# A nanobody at the loop and helix surface of a BrnT family toxin

A leucine in a loop of the target, a bacterial BrnT family toxin, lay against both the framework and CDR2 of the starting nanobody. All structures and binding effects described here were inferred by computation rather than observed.

Target sequence: MDFLKLSGFEWDEGNLKKILERIDPHIVEMAFLGEPWVALSQKFSKGEPRWFLINQVENRHVFVVFTIRGNKIRVVSARRMHSKEVKHYEKEFKKKEKTD

Starting binder sequence: QVKLEESGGGLVQAGRSLRLSCAASEHTSSILTAGWFRQAPGKERESVAVISLSTGRTSYADSVKGRFTISRDNAKKTLYLQMNSLKPEDTAVYYCAARYLGQSLNQSWGQGTQVTVSS

Predicted structure:
């Protein structure tokens, strides 16, 4: 797959097909630019560090779980957020950014 | 650390064009995505145009589709925004930004360049 060899993102058979069922990988990549909320996830960290990322792309909130491997980002999970999830994020996580 | 420097802003009449440039210093192949944002007085900074450096795919704000074009010159390590058919509503400080991987996931912003569109 030509896409996998030209990216600072790591895409392969292990993550790409599942991500494509939910969201365009290019939308996921674009979510990393701008002013995303990014935090380390204890819940999703299983033997390697994993982070959450939330941002808007084309007026829709995107939720991404990722890890860093070498000089590349590996997306573990990604999807669009439902409106109730967006409200919860704004209430709970944006307030916690002040304490961190 | 990636340092970004914008140029090409100025005062221009509506209907005319400008081309913004963003030069990257200490650029490596670790830059993931790059783009242009703008902030008008009293408003929050908004995305204008974004490009994936791996695929060249682009995304634009609805308000600029068909008028603005983001592009890059890898040899010059430069990102461009061609702004055609400018409107007074495009008046803003324009920033370039790049997401890159160093010791951690980092992002750099340029200092901003003013674009003022008179009617």
């Amino acid at each position: 797959m030509d896409f996998l060899k030209l990216s600072g993102f790591e895409w392969d058979e292990g993550n790409l097909k599942k991500i494509l069922e939910r969201i365009d990988p290019h939308i996921v990549e674009m979510a990393f630019l701008g002013e995303p909320w990014v935090a380390l996830s204890q819940k999703f960290s299983k033997g390697e560090p994993r982070w959450f990322l939330i941002n808007q792309v084309e007026n829709r909130h995107v939720f991404v779980v990722f890890t860093i491997r070498g000089n590349k980002i590996r997306v573990v999970s990604a999807r669009r957020m439902h409106s109730k999830e967006v409200k919860h994020y704004e209430k709970e996580f944006k307030k916690k950014e002040k304490t961190d | 650390q990636v340092k970004l420097e914008e140029s090409g802003g100025g005062l221009v009449q509506a209907g005319r064009s400008l081309r913004l440039s963003c030069a990257a210093s200490e650029h490596t192949s670790s830059i993931l995505t790059a783009g242009w944002f703008r902030q008008a007085p009293g408003k929050e900074r908004e995305s204008v145009a974004v490009i994936s450096l791996s695929t060249g795919r682009t995304s634009y704000a609805d308000s600029v589709k068909g008028r603005f074009t983001i592009s890059r010159d890898n040899a010059k390590k430069t990102l461009y925004l061609q702004m055609n058919s400018l409107k007074p509503e495009d008046t803003a400080v324009y920033y370039c930004a790049a997401r890159y991987l160093g010791q951690s996931l980092n992002q750099s912003w340029g200092q901003g360049t003013q674009v003022t569109v008179s009617s």

Residues were numbered sequentially along each chain, without an antibody numbering scheme. Each candidate was made from the running best and compared with it.

## The target helix and adjoining loop

With T33V in CDR1, the complex was predicted to form more readily. Threonine had rested against target Glu29; valine kept that contact and also reached target Leu33. Exchanging a hydroxyl for a methyl probably suited this nonpolar neighbour, and T33V was carried forward.

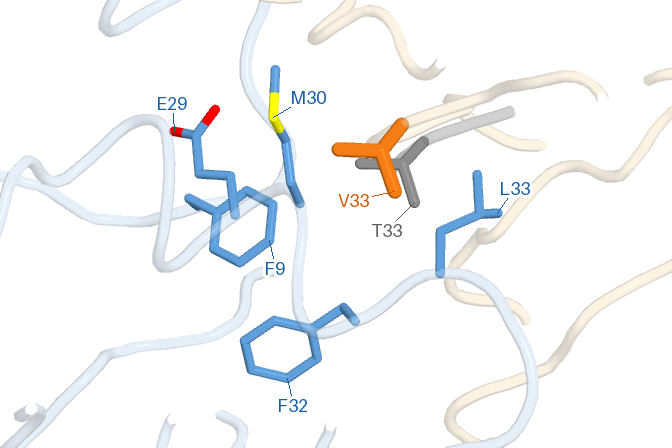
T33V is shown with the old side chain in gray, the new one in orange, and target Glu29, Phe32 and Leu33 in blue. These views use one predicted model apiece and draw its polar contacts as dashes; the discussion ignores those that don't recur across predictions.

Compared with the running best, the candidate carrying S59K in CDR2 showed a large loss of predicted affinity. Lysine still touched target Met30 and replaced serine's hydrogen bond to target Glu58 with a salt bridge. These contacts did not explain the loss.

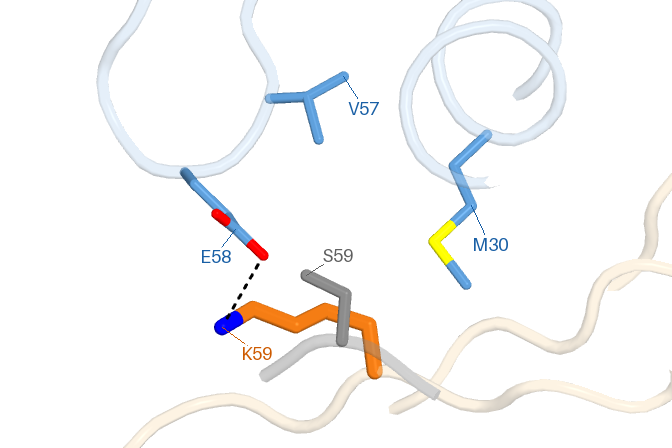
S59K is shown with target Met30, Val57 and Glu58.

G35F in CDR1 left the modelled hold on the target far looser. Glycine had only grazed target Leu33, and with phenylalanine the binder could not be placed reliably. There may have been no room for a ring.

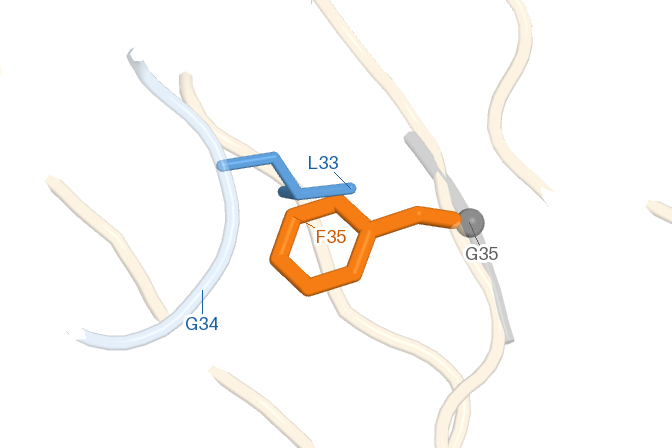
G35F is laid onto the earlier design's pose beside target Leu33 and Gly34.

When the binder took on A34V, T55L, A97Y and Q107V, spanning all three CDRs, the result was a large predicted loss of binding. Both alanines had lain at the edge of target Leu33, while binder Thr55 had hydrogen-bonded to target His26 and binder Gln107 to the backbone of target Gly34. No dependable complex emerged, and no single mutation could be blamed.

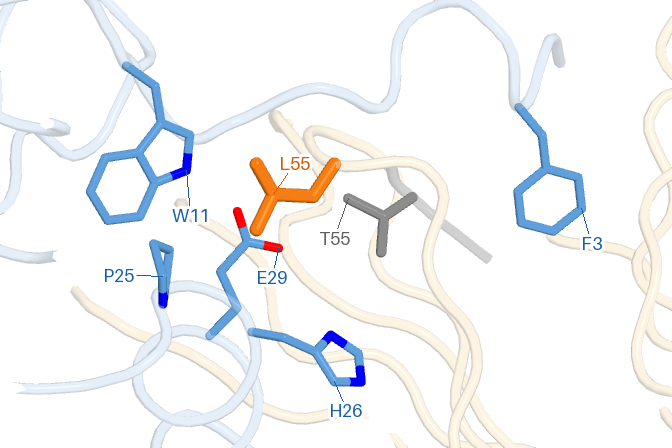
T55L is shown with target Phe3, His26 and Glu29.

Once R99A was made in CDR3, the computed interaction was strengthened. Alanine gave up arginine's hydrogen bond to the backbone of target Phe32 but nestled against both Phe32 and Leu33. Binder Gln107 took over the backbone bond and reached target Leu33, although binder Leu105 lost contact with target Phe66 and Ile73. The smaller residue may have allowed a closer local fit, and R99A was kept.

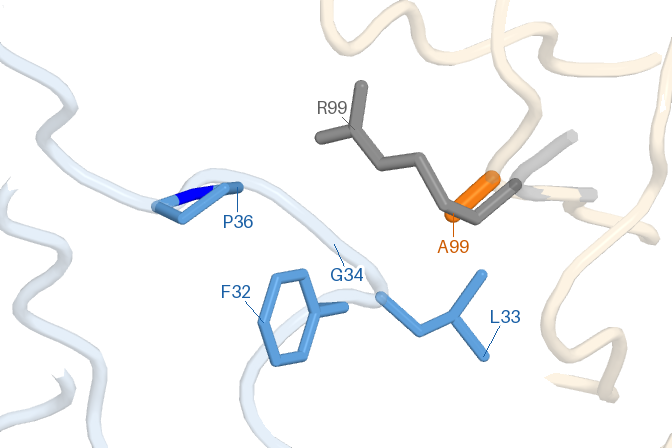
R99A is shown with target Phe32, Leu33, Gly34 and Pro36.

With V33L, V50L, L101I and Q107N together, the complex was expected to form less readily. The new CDR1 leucine added target Met30, but the CDR2 leucine lost target Leu33. In CDR3, Ile101 lost target Asn71 and Lys72, while Asn107 preserved glutamine's bonds to the target backbone. Binder Ser54 also lost its hydrogen bond to target Glu29. Shape thus seemed to matter even among chemically similar residues.

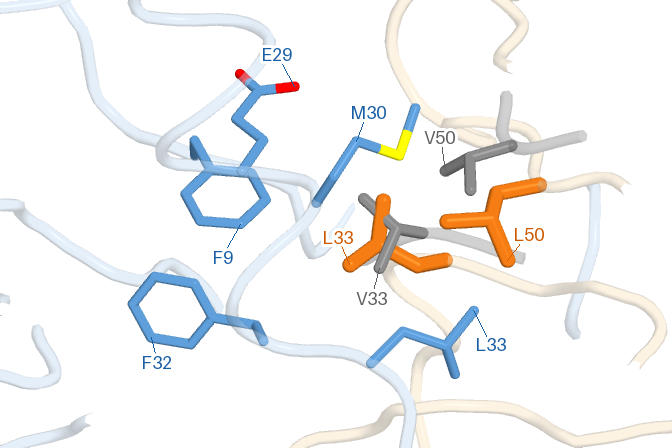
V33L and V50L are shown with target Glu29, Met30, Phe32 and Leu33.

## The target's N-terminal segment and Leu33

Relative to the running best, the binder carrying L53W in CDR2 lost predicted affinity. Leucine had brushed target Ser7, and tryptophan merely brushed target Leu4, gaining little packing for its size. Elsewhere, binder Gln107 lost its bond to the backbone of target Phe32, which may have contributed.

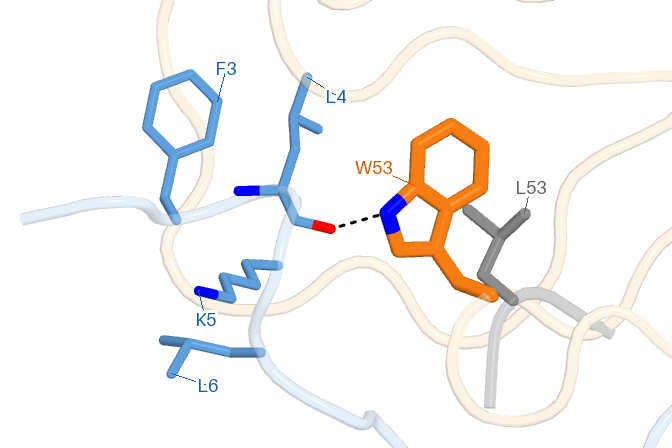
L53W is shown with target Phe3, Leu4, Lys5 and Leu6.

L53W and S54R in CDR2, with A99L and L101V in CDR3, left the modelled hold about as it was. The binder shifted, however, and its Trp53 found no steady partner. Binder Arg54 lay against target Leu6, giving up serine's bond to Glu29. Binder position 99 moved from target Phe32 and Leu33 to Phe9, and position 101 from the target patch around Ile73 to Ser7. New contacts apparently offset those lost, and the set was not adopted.

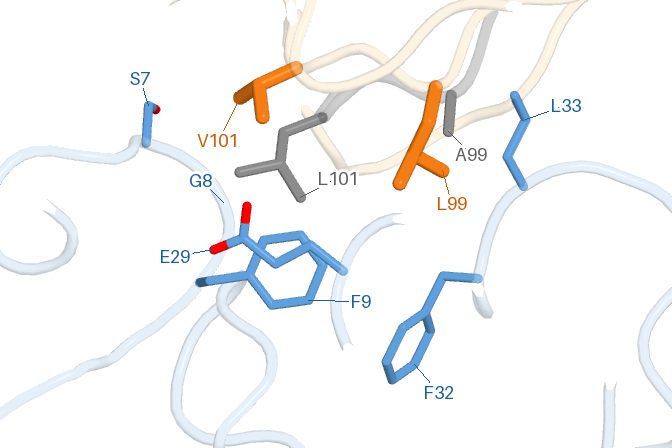
L101V and A99L are shown near target Ser7, Phe9, Phe32 and Leu33, with the old binder laid onto the new pose.

Introducing G35D into CDR1 resulted in a large loss of predicted binding. Glycine had made only marginal contact with target Leu33, and aspartate yielded no trustworthy arrangement. A charge would suit that neighbour poorly, but the similar result with phenylalanine suggested a need for glycine's small size or backbone freedom.

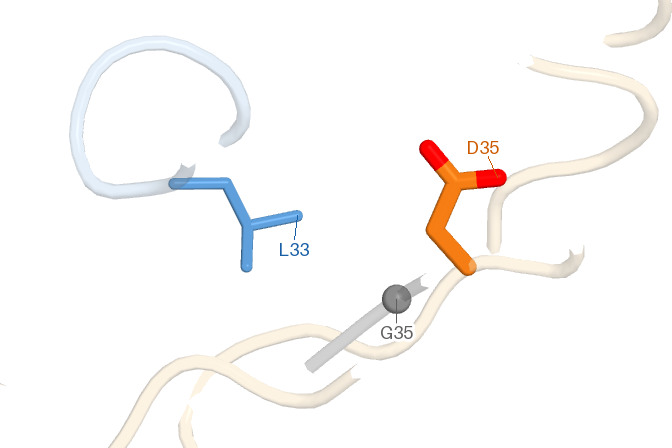
G35D is shown with target Leu33.

Once S54L was made in CDR2, the computed interaction was severely undermined. Serine had touched target Ser7 and hydrogen-bonded to target Glu29, whereas the leucine variant had no reliable placement. Leucine cannot supply that bond, though the earlier Arg54 candidate had managed without it amid other mutations. A nonpolar group beside the carboxylate may have been the greater problem.

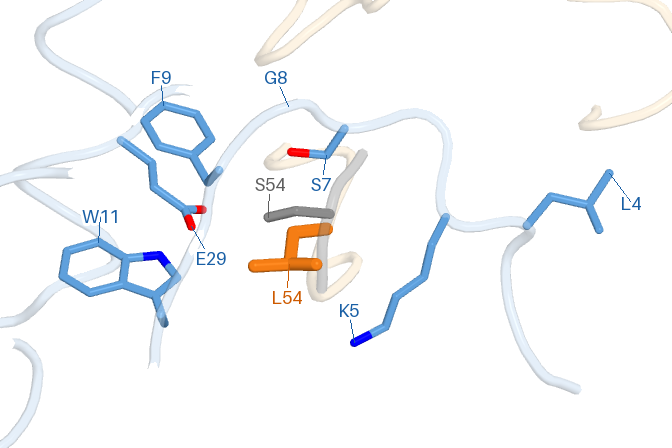
S54L is shown with target Ser7, Phe9 and Glu29.

## The rim around target Gly8, His26 and Asn71

With A34M in CDR1, L53W and T58K in CDR2, and L101V in CDR3, the complex was predicted to form more readily. Met34, Trp53 and Lys58 of the binder only skimmed target Leu33, Leu6 and His26, respectively. The shorter Val101 exchanged target Ile68 for Gly8 while keeping Asn71, Lys72 and Ile73.

Elsewhere, binder Ile31 formed a backbone-to-backbone hydrogen bond with target Gly8, binder Ser59 bonded to target His26, and binder Ala97 met target Leu33, although binder Gln107 lost its bond to target Gly34. This suggested that the loops had settled differently. No mutation could be credited alone, and all four were carried forward, including L53W, which had been unfavorable by itself.

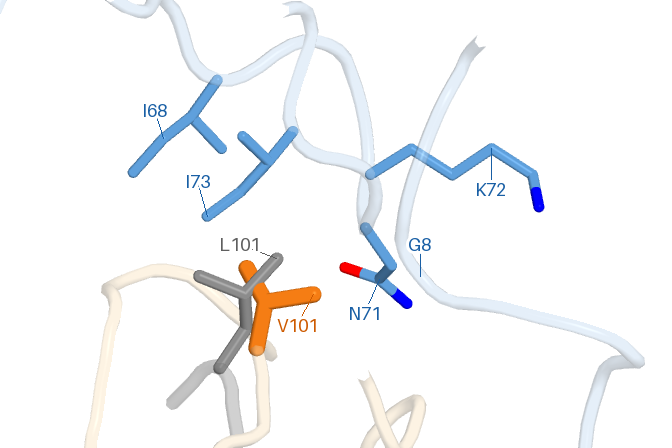
L101V is shown with target Gly8, Ile68, Asn71, Lys72 and Ile73.

Against this new running best, the candidate carrying S30N, R57K, G102S and Q103P showed lower predicted affinity. In CDR1, Asn30 kept serine's bond to the backbone of target Asn71, and the two CDR3 positions remained peripheral. In CDR2, Lys57 stayed against target His26 but lacked arginine's salt bridge to target Asp24. The recently gained bonds to target Gly8 and His26 also disappeared, so several losses may have contributed.

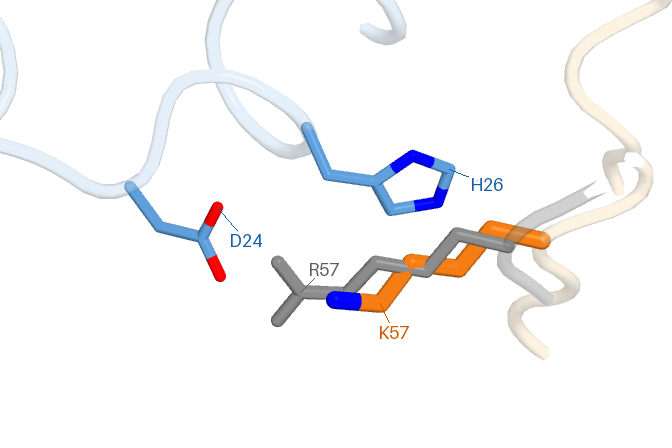
R57K is shown with target Asp24 and His26.

Q107L in CDR3 left the modelled hold far looser. Glutamine had bonded to the backbone of target Phe32 and leaned on target Pro36, whereas leucine scarcely reached either. A target backbone group probably needed a polar partner here, which a hydrocarbon side chain could not provide.

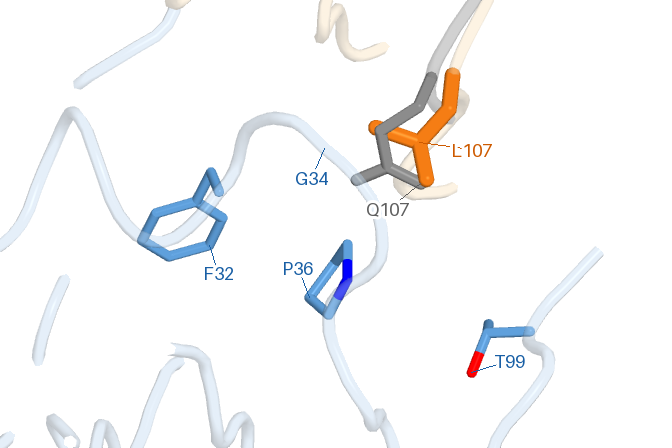
Q107L is shown with target Phe32, Gly34 and Pro36.

When the binder took on S30G in CDR1, the result was a predicted loss of binding. Removing the hydroxyl eliminated the bond to the backbone of target Asn71, leaving only faint contact with target Leu6 and Gly8. That lost bond, perhaps with added loop flexibility, was a plausible cause.

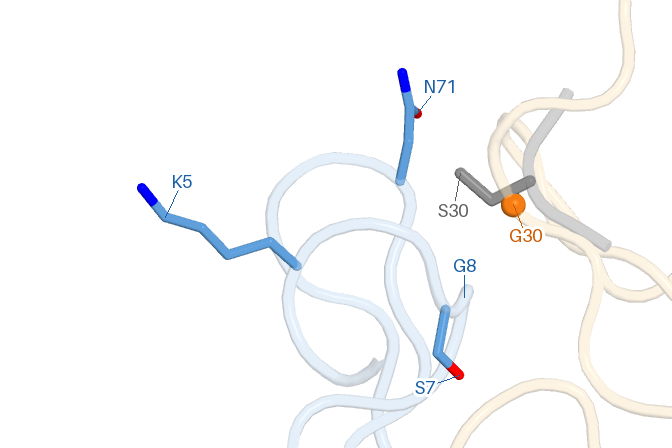
S30G is shown with target Ser7, Gly8 and Asn71.

## Around target Phe32 and Leu33

Once A99F was made in CDR3, the computed interaction was greatly weakened. Alanine had fitted against target Phe32 and Leu33, but phenylalanine gave no credible binding mode. Crowding seemed likely, consistent with alanine's advantage over arginine and the shifted pose of the Leu99 candidate.

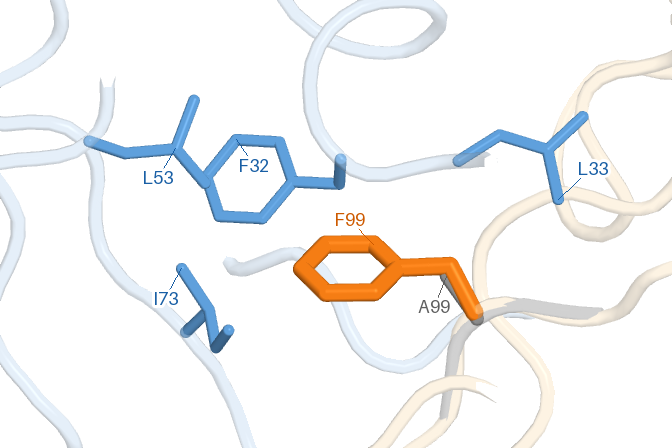
A99F is laid onto the earlier design's pose beside target Phe32, Leu33, Leu53 and Ile73.

With M34H in CDR1, the complex was expected to form far less readily. Both side chains only grazed target Leu33, yet binder Ser30 and Ile31 lost their bonds to target Asn71 and Gly8. This position usually faces the nanobody core, so a polar ring may have disturbed CDR1 from within.

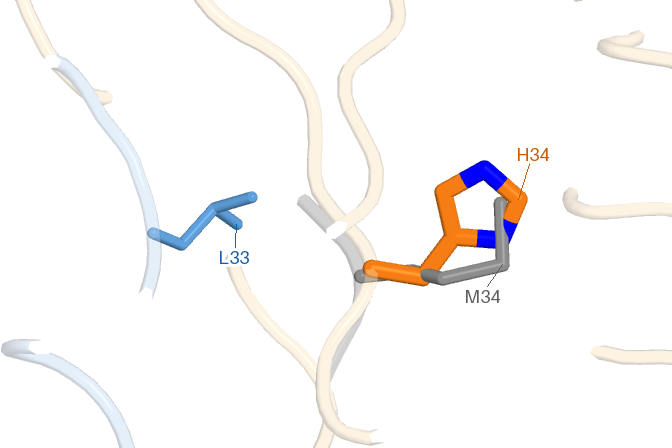
M34H is shown with target Leu33.

Compared with the running best, the binder carrying M34W showed a large drop in predicted affinity. Contact with target Leu33 stayed marginal, and the same CDR1 bonds disappeared. Because tryptophan is largely nonpolar, ring shape seemed a likelier shared cause than polarity.

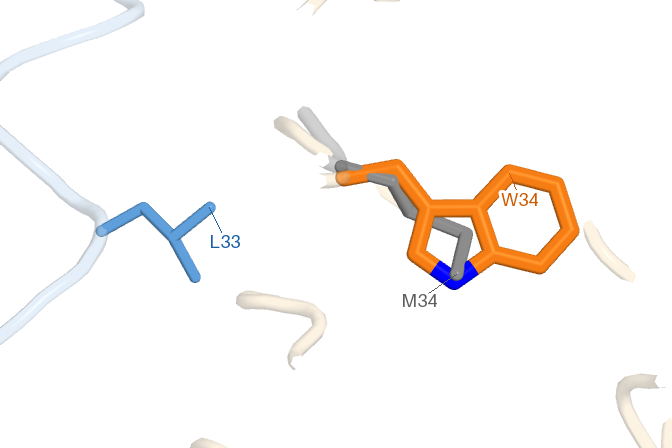
M34W is shown with target Leu33.

## The whole interface

The best design overall carried T33V, A34M, L53W, T58K, R99A and L101V. It was predicted to bind far better than the start, with a confidently modelled interface.

Final binder sequence: QVKLEESGGGLVQAGRSLRLSCAASEHTSSILVMGWFRQAPGKERESVAVISWSTGRKSYADSVKGRFTISRDNAKKTLYLQMNSLKPEDTAVYYCAAAYVGQSLNQSWGQGTQVTVSS

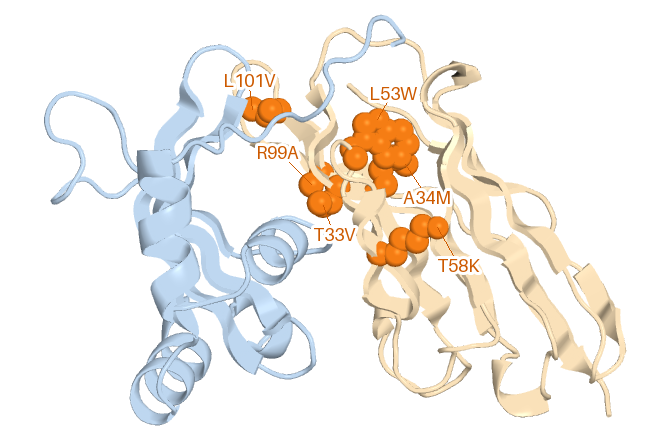
The final complex is shown with the target in pale blue, the binder in pale orange, and side chains that differ from the start as orange spheres.

The predictions favored a close nonpolar fit around target Phe32 and Leu33, supplied by binder Val33, Phe37, Val50, Leu105 and the small Ala97 and Ala99. Aliphatic Leu32 and Val101 of the binder covered the patch around target Gly8 and Ile73. Around these, the models favored hydrogen-bonding side chains at binder positions 30 and 107 for the target backbone, serines in CDR2 near target His26 and Glu29, and binder Arg45 and Arg57 opposite target Glu35 and Asp24. Binder Met34 and Gly35 were favored despite little direct contact. The predictions disfavored rings at binder positions 34 and 99, bulk or charge at 35, leucine at 54 or 107, lysine at 59, and glycine at 30.